# Side-chain changes in a nanobody against an AraC effector-binding domain

The starting design was a 115-residue nanobody, modelled against helices, strands and loops of a bacterial AraC effector-binding domain-containing protein. All structures and binding outcomes here are computed predictions, with no measurements behind them.

Target sequence: MPKTPTVTYINRFTVMGLSVRTINRDEFNQKTAKLPTLWENFSSKGIADQVINRVPHSPIFGVYSDYESDATGYYTVTAGVTVEKEEEERIEWNTIHIPSGHYLVFENNSMLPQAVVETWKNVWHYFESQNTYQRNFNADFEVYRGAEDFALYIGIKTGQNGVILSEGSKDLL

Starting nanobody: QLQLVESGGGLVQAGGSMRLSCAASRNFEFITMGWHRQAPGKQRELVAKINFDKTIYADSVKGRFTISRDNTKNTVYLQMNSLKVEDTAVYYCAALALPDGDVYWGQGTQVTVSS

This is the structural model for those sequences.
Amino acid sequence: MPKTPTVTYINRFTVMGLSVRTINRDEFNQKTAKLPTLWENFSSKGIADQVINRVPHSPIFGVYSDYESDATGYYTVTAGVTVEKEEEERIEWNTIHIPSGHYLVFENNSMLPQAVVETWKNVWHYFESQNTYQRNFNADFEVYRGAEDFALYIGIKTGQNGVILSEGSKDLL
Amino acid sequence: QLQLVESGGGLVQAGGSMRLSCAASRNFEFITMGWHRQAPGKQRELVAKINFDKTIYADSVKGRFTISRDNTKNTVYLQMNSLKVEDTAVYYCAALALPDGDVYWGQGTQVTVSS
């Protein structure tokens, strides 16, 4: 039985890394999928260690942003680490600003990479099966803290009034 | 081999305008395209880049330079207005390619702004 996700407030933060623009129908086809190439480039080129202004002990992030519409449209994925100040801009680095707000947190302690797929399936089933929360499609992000320490943060609307929202963690490190 | 070819550079009076162009020699999927510049004795610096719908400018050129992209021609443009003597540099086109994650560079075009 999957655990119930928790609501938390996240202060705005910045991720720097490599980005691609994609759509779910391309990602479900091995011949057109861009995300495997993104993560291979991120890993093989040692990007996490090359970001000079990386916040100490920053986990690896996978940021979903710039949604064209909802889950059915184009979106941007950034593989990166947190920074407090952008270093000198380079053509290859993309900077994504994750907005402050309320997020539903889906944790998974299973082994990577299966934990990522399982957690996204849980997200999709969760939002199909309840009406308490709605995705805002501003930004969503994966947090990779270790081989068995994965969390997925889904941005939600504060449509009711935000009163049911917990005091958030200000620091994802 | 894939080449990025810049054009449009030259001599211009301070306060003038100039448009640079950069075209890829083959169709290639680029994530980001943009411009760097290098003045003599200085490090190469980012001038502007365009990533899908997002544009980024160096502070020194905001409001004066505009980057745009024609995806049908794999071409990026830099419109430079209100040019200053300190804009004098070699301008390099650059592009980040999706399949290999590598940055490709043009040969550079000289822009000289005279007082």

Numbering is sequential along each chain, and residues belong to the nanobody unless marked as the target's.

Thr32, Lys49, Ala94 and Val103 gathered around target Ile91, while Leu96 and Val103 lay against target Glu92. Phe52 rested on target Arg21, and Leu98 on target Lys34. Salt bridges joined Glu29 to target Lys34, Lys49 to target Glu89, Lys54 to target Asp66, and Asp102 to target Lys45.

## Asparagine in place of Ile56, phenylalanine in place of Gly101

When these changes were introduced into the starting design, predicted binding improved. In CDR3, Gly101 had only grazed target Asn41 and Lys45, whereas the new ring lay against target Leu18, Val20, Thr37, Leu38 and Asn41. In CDR2, Asn56 gave up most of isoleucine's contact with target Glu89. Covering a largely hydrophobic patch plausibly helped, though neither change was tested alone. This variant became the parent sequence, the base for further changes.

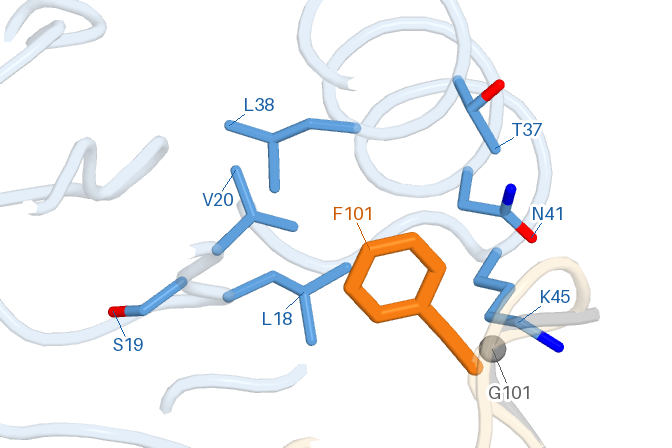
Phenylalanine (orange) in place of Gly101 (gray), with target residues in blue, including Leu18, Val20, Leu38 and Asn41. Dashes in these pictures mark polar contacts in a single prediction; the text counts only contacts that most of the models share.

## Tyrosine in place of Asp100

Set against the parent sequence, this variant was predicted to be inferior. Both residues hydrogen-bonded to target Lys45 through their backbone, but Phe52 lost contact with target Val20. The local contacts offered no clear explanation.

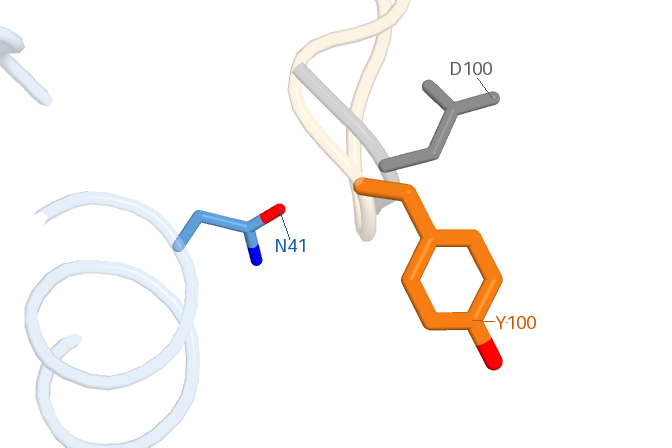
Tyrosine in place of Asp100, beside target Asn41.

## Lysine in place of Ala95

Versus the parent sequence, this variant was predicted to bind far worse. Ala95, in CDR3, had scarcely reached target Ile91, and the variant could not be placed reliably on the target. A long, charged side chain may not fit at the base of this loop.

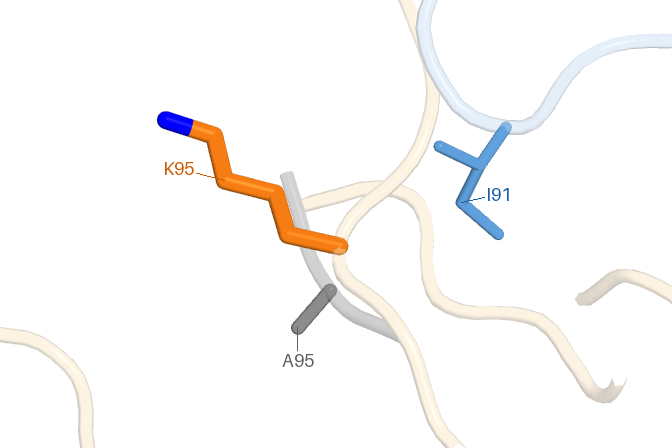
Lysine in place of Ala95, overlaid on the parent sequence's pose near target Ile91.

## Isoleucine in place of Gly34, tyrosine in place of Asn51

Together, these changes greatly destabilized the modelled complex. Gly34 had only brushed target Ile91, and Asn51 target Asn94. Both replacements made fuller contact, and Tyr51 also hydrogen-bonded to target Ser19. However, Lys49 and Ala94 lost their packing against target Ile91 as Leu96 gained it. The added bulk may have shifted the fit, through either change or both.

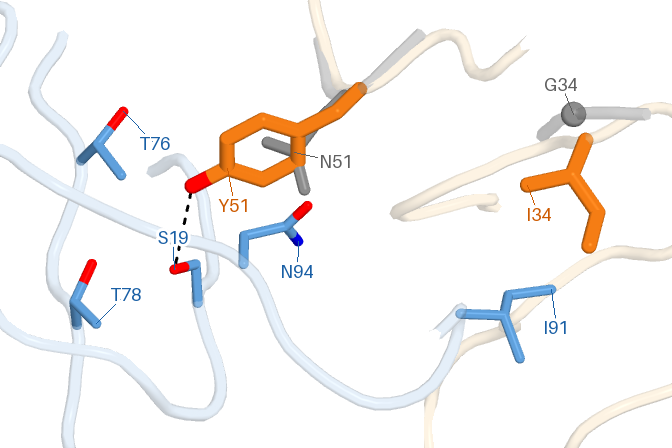
Isoleucine in place of Gly34 and tyrosine in place of Asn51, near target Ser19, Ile91 and Asn94.

## Valine in place of Leu96

With valine introduced at this CDR3 position, predicted binding improved. Leucine had lain against target Glu92, while valine met both target Ile91 and Glu92, suggesting that its compact, branched shape suited the loop. Among other shifts, Lys49 and Asn51 engaged target Asn94, and Asp102 lost its salt bridge. Val96 was carried forward.

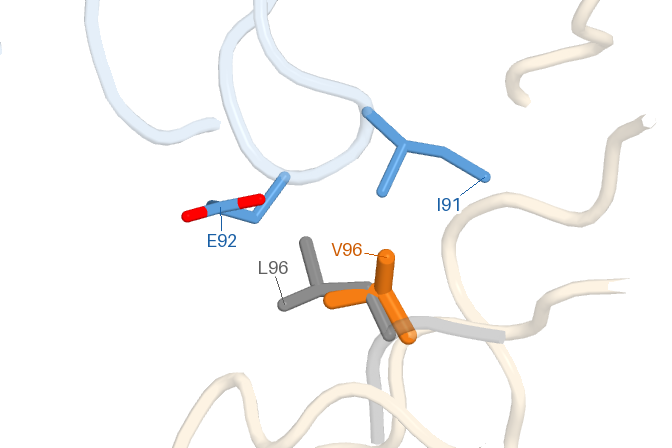
Valine in place of Leu96, beside target Ile91 and Glu92.

## Lysine in place of Val96

Compared with the new parent sequence, the lysine variant showed inferior predicted binding. It hydrogen-bonded to target Asn94 and the backbone of target Glu92, but surrendered valine's packing. Those polar bonds probably did not repay the lost nonpolar contact.

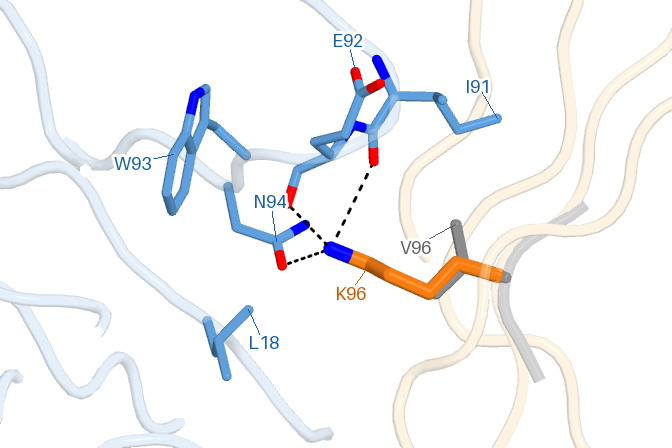
Lysine in place of Val96, near target Ile91, Glu92 and Asn94.

## Asparagine in place of Asp100

This variant was predicted to bind about as well as the parent sequence, and was not kept. The backbone hydrogen bond to target Lys45 persisted, so the negative charge seemed dispensable when side-chain size was preserved.

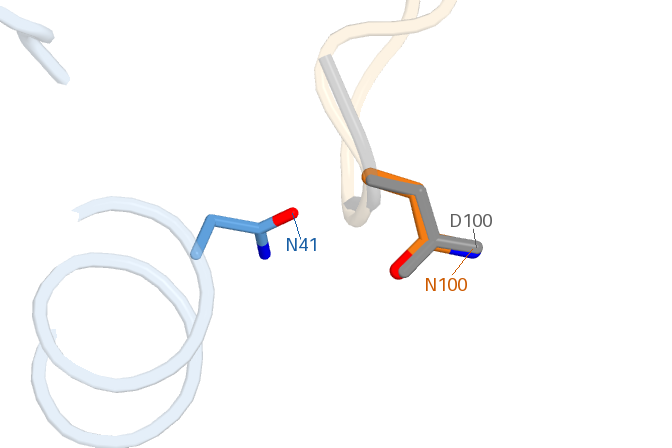
Asparagine in place of Asp100, beside target Asn41.

## Tyrosine in place of Phe52

This CDR2 change left the computed stability of the complex essentially unchanged. Tyrosine still rested on target Arg21 and added a hydrogen bond to its backbone, but lost contact with target Val20. The exchange appeared even, and Phe52 stayed.

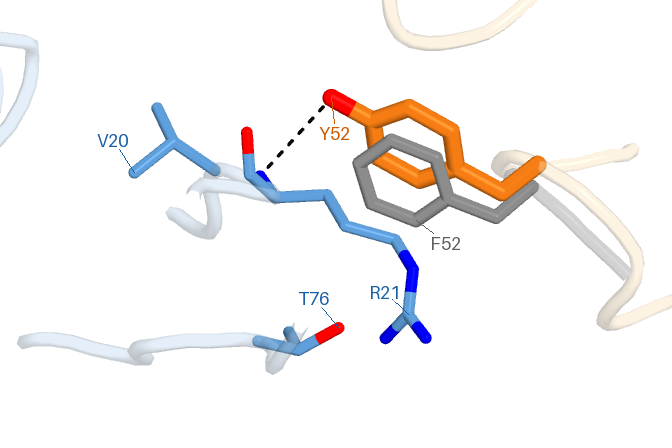
Tyrosine in place of Phe52, near target Val20, Arg21 and Thr76.

## Isoleucine in place of Lys49

When isoleucine entered this CDR2 position, predicted binding weakened. Lysine had formed a salt bridge with target Glu89 and hydrogen bonds to target Asn94 and the backbone of target Ile91 and Trp93. Isoleucine touched target Glu89 and Ile91, but its hydrocarbon side chain could supply none of those bonds.

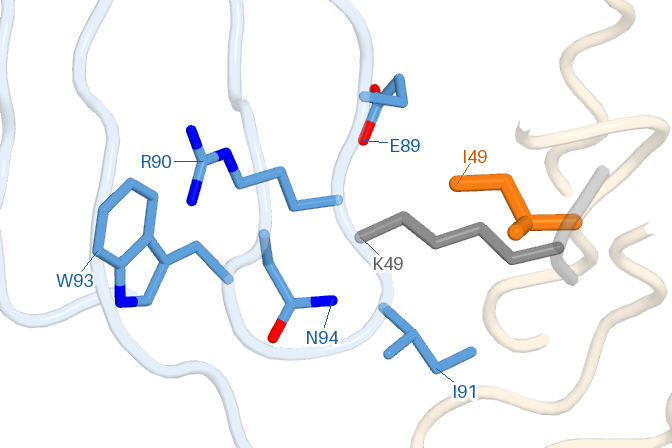
Isoleucine in place of Lys49, near target Glu89, Ile91 and Trp93.

## Leucine in place of Lys49

Set against the parent sequence, the leucine variant was also computed to be inferior. It retained only the packing against target Ile91, which His36 no longer contacted. Different branching apparently could not make up for the missing amino group.

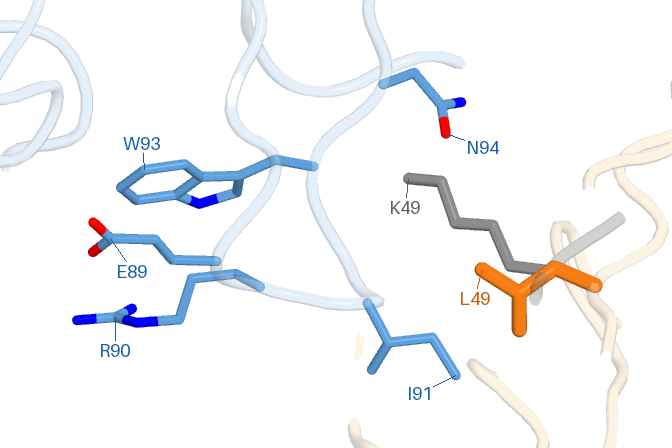
Leucine in place of Lys49, near target Glu89, Ile91 and Trp93.

## Histidine in place of Thr32, threonine in place of Lys49

Versus the parent sequence, this pair was expected to bind worse. His32, in CDR1, kept contact with target Ile91 and reached target Asn94, but Thr49 hardly met the target. Losing lysine's polar bonds was a likely cause, although histidine's own effect was not isolated.

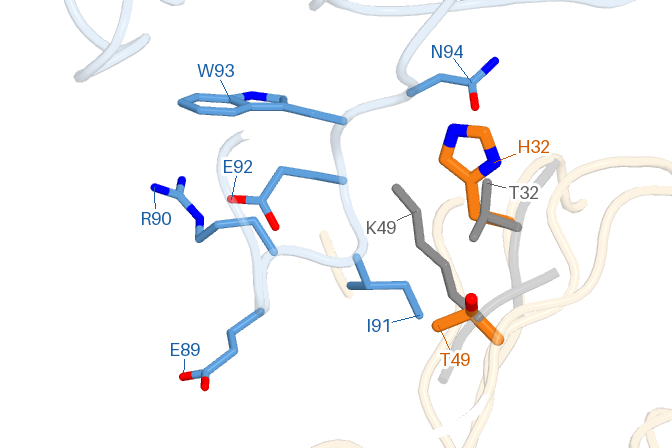
Histidine in place of Thr32 and threonine in place of Lys49, near target Glu89, Ile91 and Asn94.

## Isoleucine in place of Phe52

This change left the modelled complex about as stable as before, and was not adopted. Isoleucine held on to target Arg21 but not target Val20, while Asn51 gained a hydrogen bond to target Asn94. An aromatic ring seemed optional here.

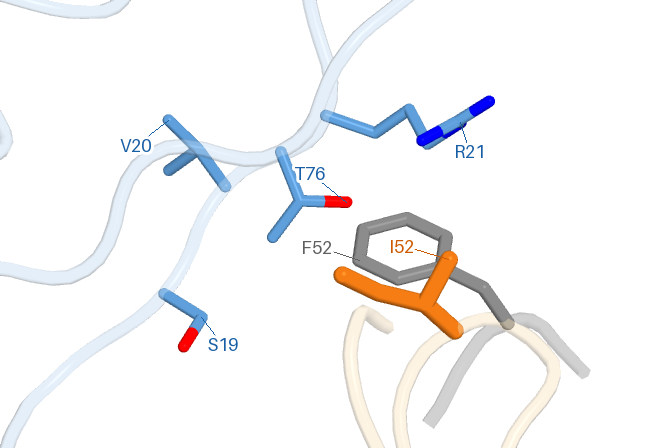
Isoleucine in place of Phe52, near target Ser19, Val20 and Arg21.

## Tyrosine in place of Gly34

When tyrosine was introduced at this CDR1 position, predicted binding weakened sharply. Unlike glycine, it pressed against target Ile91 and hydrogen-bonded to its backbone. Meanwhile, Lys49 lost its packing there and its bonds to target Trp93 and Asn94. As with the earlier pair containing Ile34, bulk here may have displaced more useful contacts.

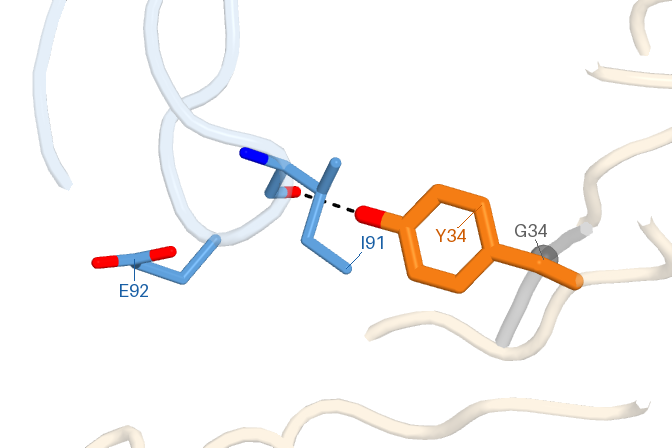
Tyrosine in place of Gly34, beside target Ile91 and Glu92.

## Valine in place of Lys49

The valine variant fell short of the parent sequence in predicted binding. It preserved contact with target Ile91 but lost the salt bridge and hydrogen bonds. No other contacts changed, which supported the inference that lysine's charged tip mattered.

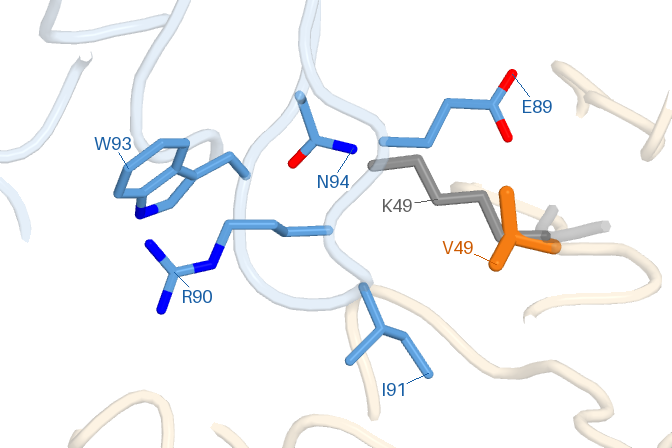
Valine in place of Lys49, near target Glu89, Ile91 and Trp93.

## Valine in place of Asn51

Versus the parent sequence, this CDR2 variant was predicted to bind better, and it was carried forward. Valine made less contact with target Asn94 than asparagine had. Phe52 gained contact with target Ser19, while Lys49 lost its packing against target Ile91 and its bond to target Asn94. These shifts did not readily explain the gain.

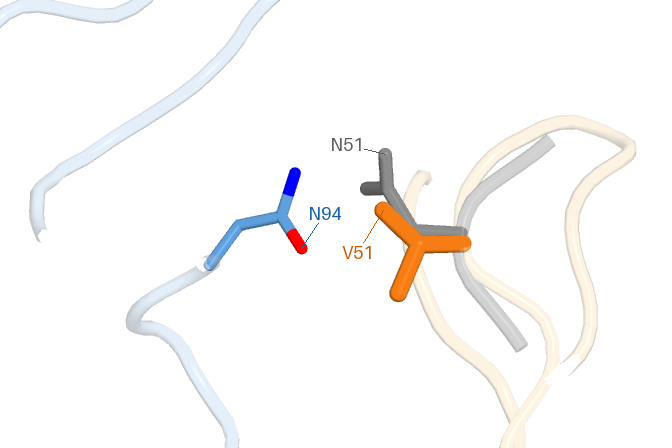
Valine in place of Asn51, beside target Asn94.

## Histidine in place of Val96, glutamate in place of Leu98

These CDR3 changes destabilized the predicted complex. His96 kept contact with target Glu92 but not target Ile91. Glu98 gave up leucine's contact with target Val20 and formed a salt bridge with target Lys34, while Glu29 lost its bridge to that lysine. The pair seemingly sacrificed hydrophobic packing merely to exchange one salt bridge for another.

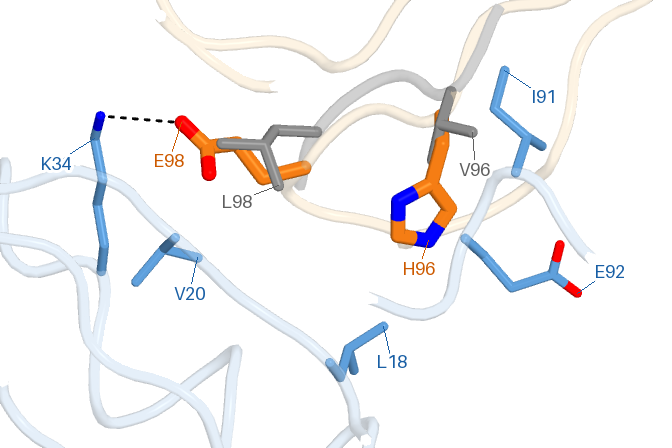
Histidine in place of Val96 and glutamate in place of Leu98, near target Val20, Lys34, Ile91 and Glu92.

## Histidine in place of Val96

When histidine alone was introduced into the parent sequence, predicted binding weakened. It added a hydrogen bond to the backbone of target Glu92 but again missed target Ile91. Leu98 left target Val20, and the backbones of Pro99 and Asp100 lost their bonds to target Asn41 and Lys45, suggesting that the ring disturbed the seating of CDR3.

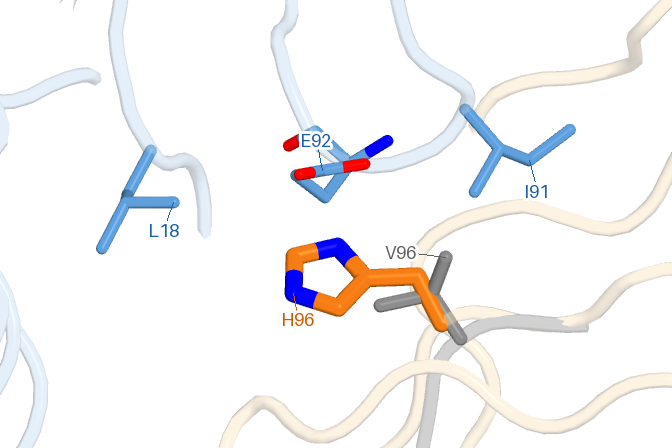
Histidine in place of Val96, near target Leu18, Ile91 and Glu92.

## The final design and what the target favors

The best design carried Val51, Asn56, Val96 and Phe101, and was predicted to bind far better than the start.

Final nanobody: QLQLVESGGGLVQAGGSMRLSCAASRNFEFITMGWHRQAPGKQRELVAKIVFDKTNYADSVKGRFTISRDNTKNTVYLQMNSLKVEDTAVYYCAAVALPDFDVYWGQGTQVTVSS

In its confidently modelled interface, Lys49 paired with target Glu88 instead of Glu89 and still bonded to the backbone of target Trp93.

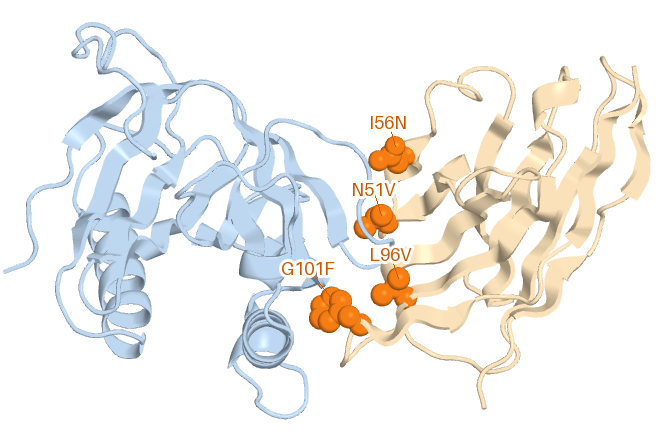
The final complex, with the target pale blue, the nanobody pale orange and side chains that differ from the start as orange spheres.

The predictions favor a close fit around target Ile91, supplied by Thr32, His36, Val103 and a compact valine at position 96. They favor lysine at position 49, able to reach both an acidic side chain and the target's backbone. The preferred design also covers the target's patch around Leu18, Val20 and Leu38 with hydrophobic Phe101, assisted by Leu98, although Phe101 was only introduced together with Asn56. Glu29 and Lys54 provide salt bridges to target Lys34 and Asp66.

Valine is preferred to asparagine at position 51, for unclear reasons. Position 52 tolerates tyrosine or isoleucine, and position 100 accepts asparagine but fares worse with tyrosine. The predictions argue most strongly against bulk at Gly34 and lysine at Ala95, and also against aliphatic replacements for Lys49 and larger side chains at position 96, even ones that add hydrogen bonds.